The starting design was a 63-residue minibinder with three helices, and modelling could not place it with confidence on its target, 4a-hydroxytetrahydrobiopterin dehydratase from Fictibacillus. All structures and binding outcomes here are predictions, with no experimental measurements behind them.

Target sequence: MTELLTLQEIDRFASRYPEWKLIPGKWMVKKYKFDNYLDGIEFVSEVGQLAESFQHHPHITINYKLVTLKLSTWNVNGLTQADIKMAVLFDEAFSKL

Starting design: GPEEEARFRALFERRKAEAREIAERELGSASGVPVFLVFLDLAKERRESQRFVDFALRHAMEF

Predicted structure:
């Protein structure tokens, strides 16, 4: 069941994960900085594996040593529980590099 | 191994039920996001192993 997050849910997540910027009705975005270009590529590979496993995919931008992930649930034009859960998974993947 | 997976599943269900109760009582909602975030807070507070946290995150869509 795909339901838009309430503002309350968005606020609760944002307070716990302040580096994720949430724009209600649009997307949530986080930038990950790397010391080495190839570490960023490895991170993107892990992100891709997670996205495929859960069938919920971010928009991924690689600007050299900066990786930007954007999450949204396009078919409901906003943010859902899947977006929040994937964000936590991506942060966990980053912490293990 | 299979024994660890079974133990993690049992713990996961117990912590999820506990998180649901807390979310309803403290936040007025037992919907998936409040429960998921409370679950993560509980795992941290209880100093659950990283292996258990990894198990729980693999099953994040069950919240």
């Amino acid at each position: 069941m795909t339901e838009l997050l309430t503002l309350q849910e968005i606020d609760r997540f944002a307070s716990r994960y302040p580096e994720w910027k949430l724009i209600p009705g649009k997307w949530m975005v986080k930038k990950y900085k790397f010391d080495n270009y190839l570490d960023g590529i490895e991170f993107v590979s892990e992100v891709g594996q997670l996205a495929e496993s859960f069938q919920h995919h971010p928009h991924i931008t690689i600007n050299y040593k900066l990786v930007t992930l954007k999450l949204s649930t396009w078919n409901v034009n906003g943010l859902t529980q899947a977006d929040i859960k994937m964000a936590v998974l991506f942060d966990e993947a980053f912490s293990k590099l | 191994g299979p024994e660890e997976e079974a133990r993690f599943r049992a713990l996961f269900e117990r912590r999820k039920a506990e998180a649901r109760e807390i979310a309803e009582r403290e936040l007025g909602s037992a919907s998936g996001v409040p429960v998921f975030l409370v679950f993560l807070d509980l795992a941290k507070e209880r100093r659950e192993s990283q292996r258990f946290v990894d198990f729980a995150l693999r099953h994040a869509m069950e919240f």

Each mutant carried a single change to the binder and was compared with the parent sequence, meaning the best design up to that point.

## Mutant 1: Q50H

Q50H put histidine in place of Gln50 in helix 3, which had no reliably assigned partner. Under Q50H, predicted binding to the target was about the same. The binder's placement remained uncertain, and the change was not kept.

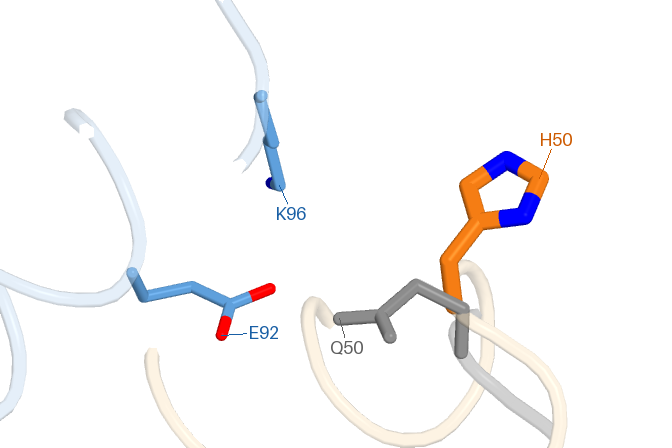
Q50H, with the old side chain in gray, the new one in orange and target Glu92 and Lys96 in blue. Each close-up shows one of several predicted models, with close polar atoms joined by dashes; the text goes by what most predictions agree on, which may be fewer bonds.

## Mutant 2: L37K

L37K replaced Leu37 in helix 2, whose contacts were also unknown, with a positively charged lysine. Against the parent sequence, this mutant was predicted to bind more weakly. Losing a nonpolar side chain may have mattered, but there was no dependable structure to show how.

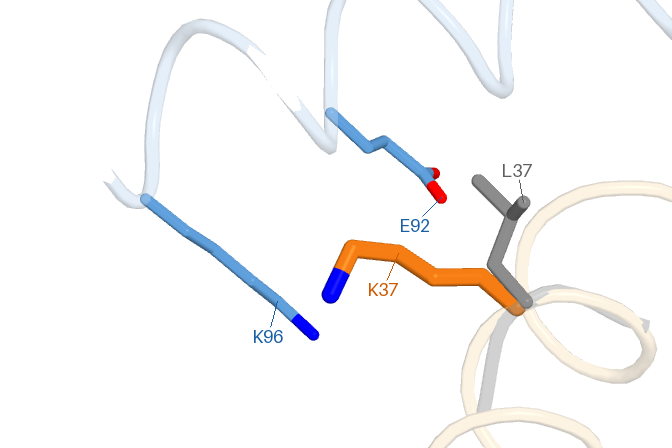
L37K with target Glu92 and Lys96, the old binder overlaid on the new pose.

## Mutant 3: F36E

F36E exchanged the aromatic ring of Phe36, a helix 2 residue with no established contacts, for a carboxylate. In this mutant, modelled recognition of the target was poorer than in the parent sequence. The complex stayed ill defined, so a need for a hydrophobic group here could only be suspected.

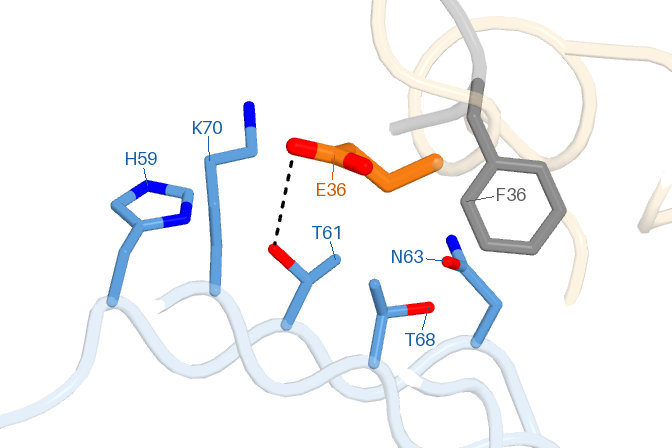
F36E with target His59, Thr61, Asn63, Thr68 and Lys70, the old binder overlaid on the new pose.

## Mutant 4: L57R

L57R introduced arginine at Leu57 in helix 3, again with no known partners. The mutant showed reduced binding in the prediction. No trustworthy contacts emerged to explain this, though charged groups generally substitute poorly where leucine is buried.

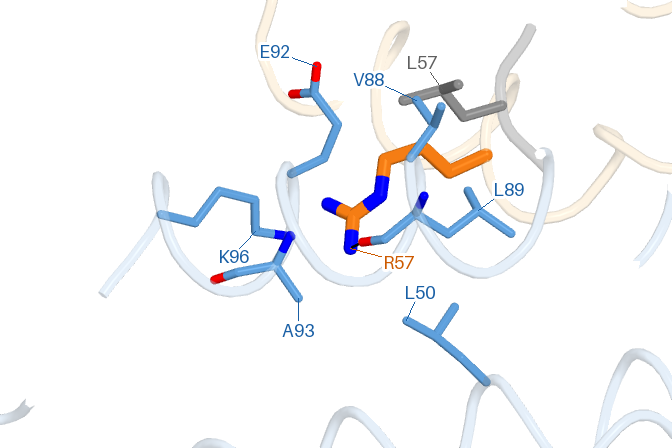
L57R with target Leu50, Val88, Leu89, Glu92, Ala93 and Lys96.

## Mutant 5: L27Q

L27Q turned Leu27 in helix 1, whose place on the target was unresolved, into a polar glutamine. Under L27Q, computed binding was essentially unaffected. Gln27 grazed target Gln8 and Arg12, apparently too lightly to matter, and the starting design remained the parent sequence.

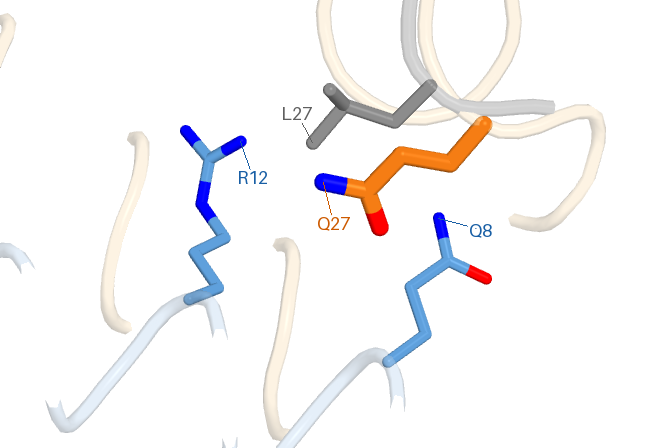
L27Q with target Gln8 and Arg12.

## Mutant 6: A60I

A60I enlarged Ala60, near the end of helix 3 and without defined contacts, to isoleucine. Compared with the parent sequence, the mutant was predicted to bind more tightly. The binder now had a credible position, with Ile60 resting against target Phe54, Lys85 and Leu89. The branched side chain probably filled a hydrophobic patch that a methyl group could not, with the carbon stem of the lysine forming one wall. A60I was carried forward.

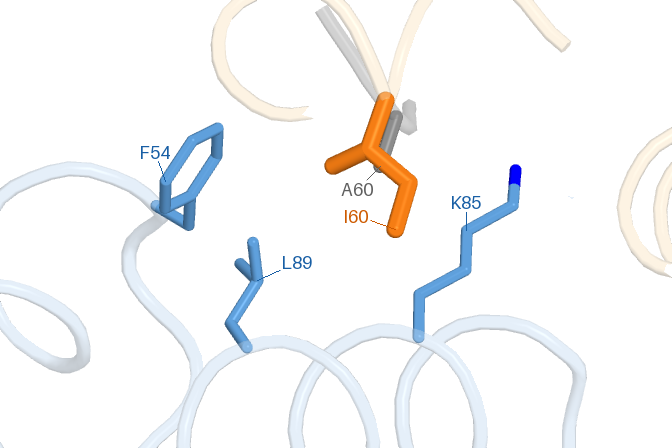
A60I with target Phe54, Lys85 and Leu89.

## Mutant 7: D41R

D41R reversed the charge of Asp41 in helix 2, which formed a salt bridge with target Arg16. In this mutant, predicted recognition was far poorer than in the parent sequence. The binder could no longer be placed reliably, most likely because an attractive pair had become two arginines repelling each other.

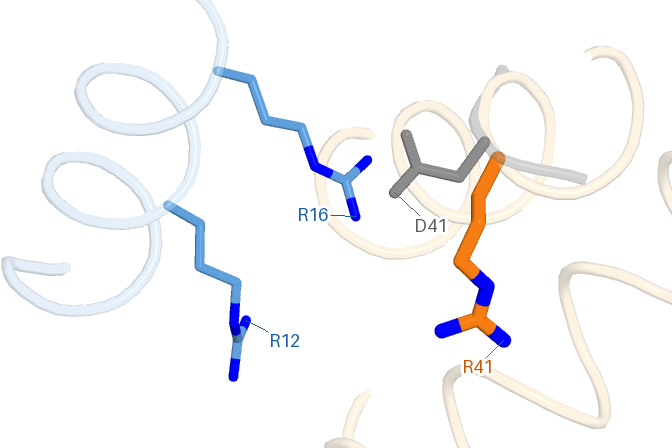
D41R with target Arg12 and Arg16.

## Mutant 8: L37M

L37M substituted flexible methionine for Leu37, which lay against target Phe13. The mutant showed roughly unchanged binding in the model. Met37 kept that contact and also reached target Arg16, without evident gain. Together with the earlier lysine result, this suggested that nonpolar character mattered more here than exact shape. Leucine stayed.

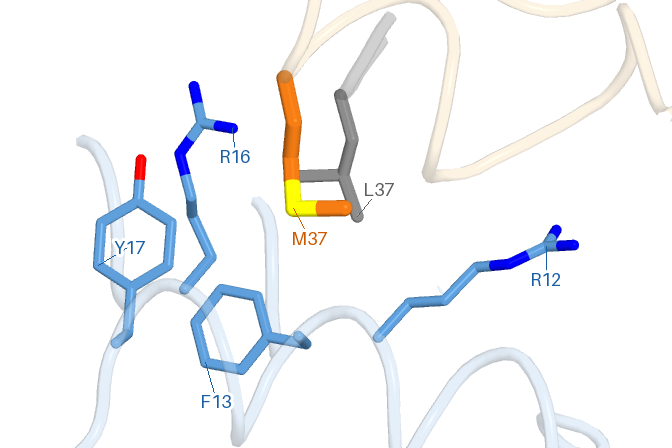
L37M with target Arg12, Phe13, Arg16 and Tyr17.

## Mutant 9: D54F

D54F placed phenylalanine at Asp54 in helix 3, which made a salt bridge with target Lys96 but also sat near the like charge of target Glu92. Under D54F, predicted binding was much worse. No well-defined complex remained. Any relief from repulsion seems to have been outweighed by losing the bridge and setting a bulky nonpolar ring among charged residues.

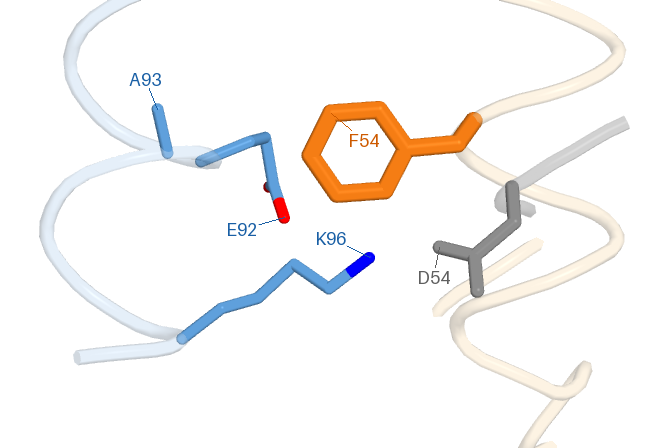
D54F with target Glu92, Ala93 and Lys96.

## Mutant 10: I60Y

I60Y brought tyrosine to the spot where Ile60 met target Phe54, Lys85 and Leu89. Relative to the parent sequence, the mutant was expected to bind far more weakly. Its placement became uncertain, perhaps because a flat, rigid ring with a polar tip fitted the patch less well than a compact aliphatic group.

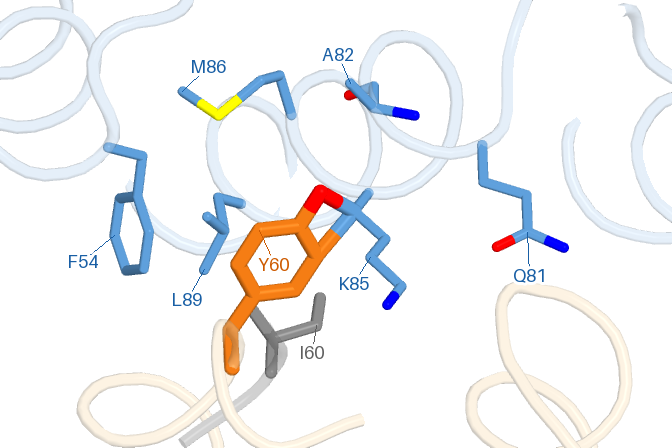
I60Y with target Phe54, Gln81, Ala82, Lys85, Met86 and Leu89.

## Mutant 11: V33Y

V33Y put a large aromatic residue at Val33 in helix 2, which only brushed target Glu9. In this mutant, computed recognition fell far below that of the parent sequence. The model lost its clear binding arrangement. Tyrosine may have been too large for the space, though valine's faint contact did not explain so great an effect.

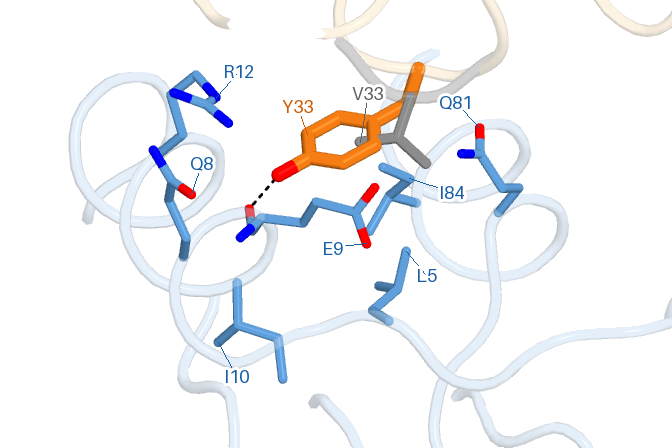
V33Y with target Leu5, Gln8, Glu9, Ile10, Arg12, Gln81 and Ile84.

## Mutant 12: V33Q

V33Q replaced the same valine, lightly in contact with target Glu9, with flexible, polar glutamine. The mutant showed greatly reduced predicted binding. Again the binder had no dependable position. Since both replacements were longer and more polar than valine, the site appeared to favor a small nonpolar residue.

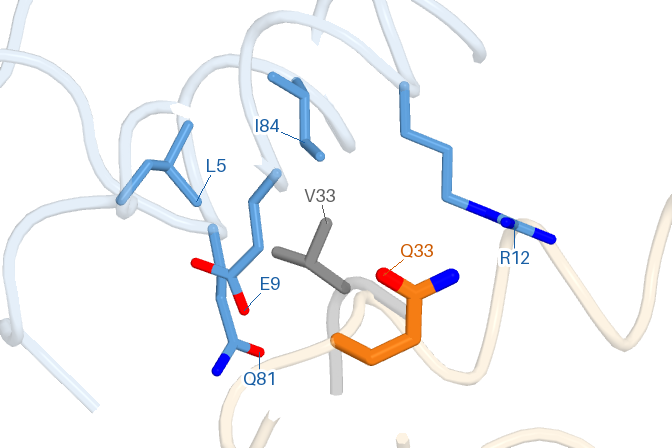
V33Q with target Leu5, Glu9, Arg12, Gln81 and Ile84, the mutant overlaid on the earlier design's pose.

## Mutant 13: P34D

P34D swapped Pro34, which leaned on target Glu9 from early in helix 2, for aspartate. Under P34D, modelled binding was much better. Asp34 formed a salt bridge with target Arg12, which apparently outweighed both the nearby negative charge of target Glu9 and a lost contact between binder Met61 and target Lys85. Aspartate also tends to suit the first turn of a helix. P34D joined A60I in the parent sequence.

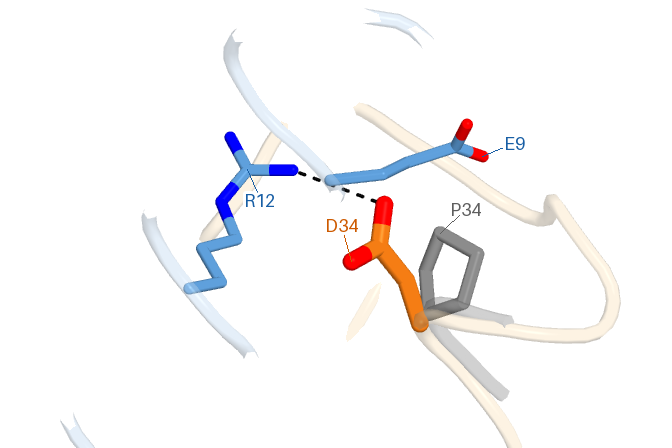
P34D with target Glu9 and Arg12.

## Mutant 14: F36G

F36G removed the side chain of Phe36, now seated against target Lys85 and Val88. Set beside the parent sequence, the mutant was predicted to bind more weakly. Gly36 made no consistent contact, and binder Val33 lost its contact with target Leu5. Binder Ile60 and Met61 gained contacts with target Val88 and Lys85, respectively, but these seemingly could not replace the ring. Glycine may also have loosened the helix.

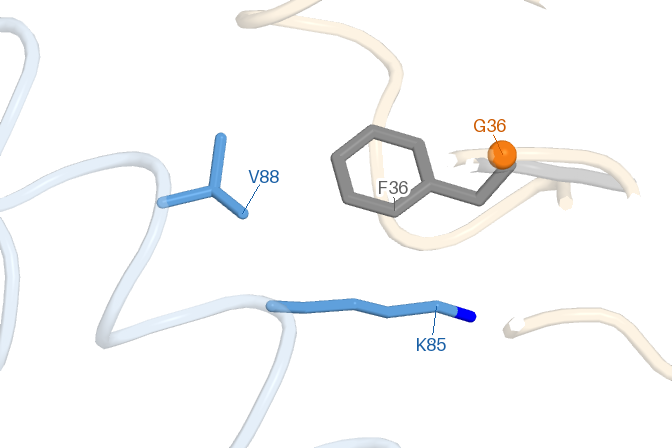
F36G with target Lys85 and Val88.

## Mutant 15: D54N

D54N neutralized Asp54 while preserving its size, at the site where it paired with target Lys96 close to target Glu92. In this mutant, predicted recognition was poorer than in the parent sequence. Asn54 made a hydrogen bond to the lysine in place of the salt bridge, and binder Val33 came away from target Leu5. As with D54F, the result suggested that the negative charge was worth its awkward neighbor.

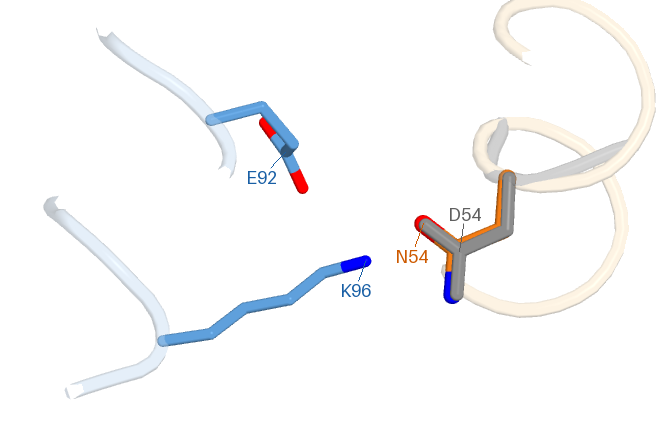
D54N with target Glu92 and Lys96.

## Mutant 16: L40M

L40M gave a longer, unbranched side chain to Leu40 in helix 2, which skimmed target Tyr17 and Val88. The mutant showed improved computed binding. Met40 touched the same residues and target Glu92, all lightly. Elsewhere, binder Leu37 gained contact with target Arg12, binder Asp54 was no longer close to target Glu92, and binder Val33 lost target Leu5. The benefit may have come from a resettling of the interface more than from methionine's own contacts. L40M was carried forward.

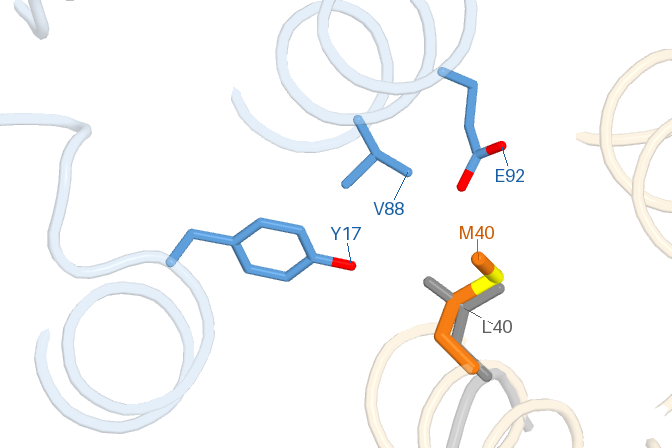
L40M with target Tyr17, Val88 and Glu92.

## Mutant 17: I60W

I60W installed tryptophan where Ile60 nestled among target Phe54, Lys85 and Leu89. Under I60W, predicted binding was worse. On the target, Trp60 retained Phe54 and Lys85, added Ala82 and a backbone hydrogen bond with Lys85, but lost Leu89. Binder Met61 also left target Phe54, and binder Phe63 lost its backbone hydrogen bond to target Lys85. The ring probably displaced its neighbors. Size alone was unlikely to be the whole story, since the smaller tyrosine had cost more in an earlier parent sequence.

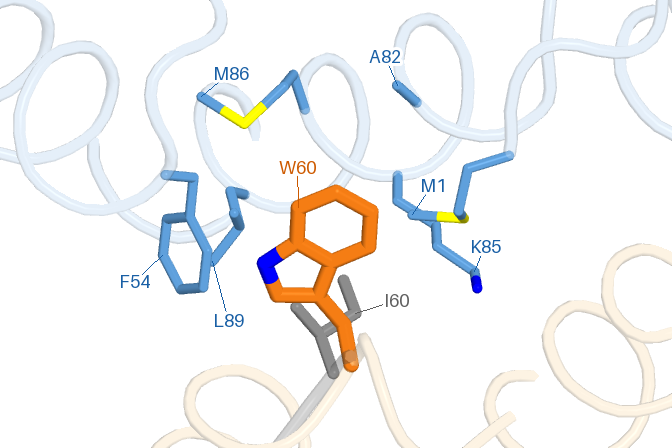
I60W with target Met1, Phe54, Ala82, Lys85, Met86 and Leu89.

## The final design and what the target favors

The best design combined P34D, L40M and A60I. It had a confidently modelled interface and was predicted to bind far better than the starting design.

Final design: GPEEEARFRALFERRKAEAREIAERELGSASGVDVFLVFMDLAKERRESQRFVDFALRHIMEF

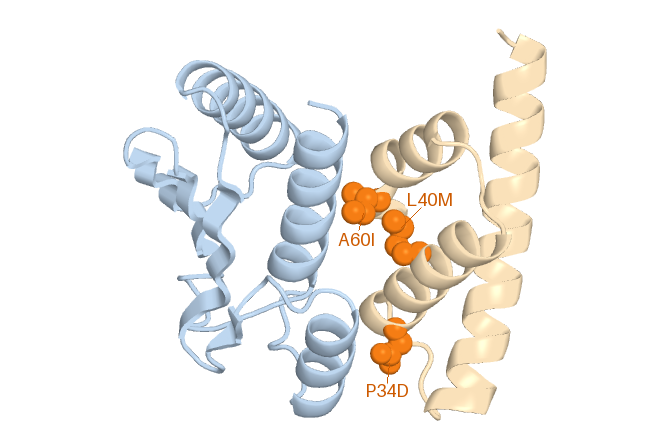
The final complex, with the target in pale blue, the binder in pale orange and the side chains changed from the start as orange spheres.

The predictions favored a hydrophobic center built from binder helices 2 and 3. Phe36 covered target Ile84, Lys85 and Val88, while Leu37 lay on target Arg12, Phe13 and Arg16, and Leu57 met target Leu89 and Glu92. Position 60 did best with isoleucine, a medium aliphatic side chain spanning target Phe54, Lys85 and Leu89, supported by binder Met61 and Phe63. Methionine was tolerated at binder position 37 and preferred to leucine at 40, while position 33 favored compact valine, which ended up against target Glu9 and Gln81.

Around that center, the models favored acidic binder residues facing basic ones on the target: Asp34 with Arg12, Asp41 with Arg16 and Asp54 with Lys96. Binder positions 27 and 50 were indifferent to the one change tried at each. The changes to avoid, by these predictions, were removing or reversing the charges in those salt bridges, introducing charge at 36, 37 or 57, stripping the side chain from 36, placing longer polar residues at 33, and putting tyrosine or tryptophan at 60.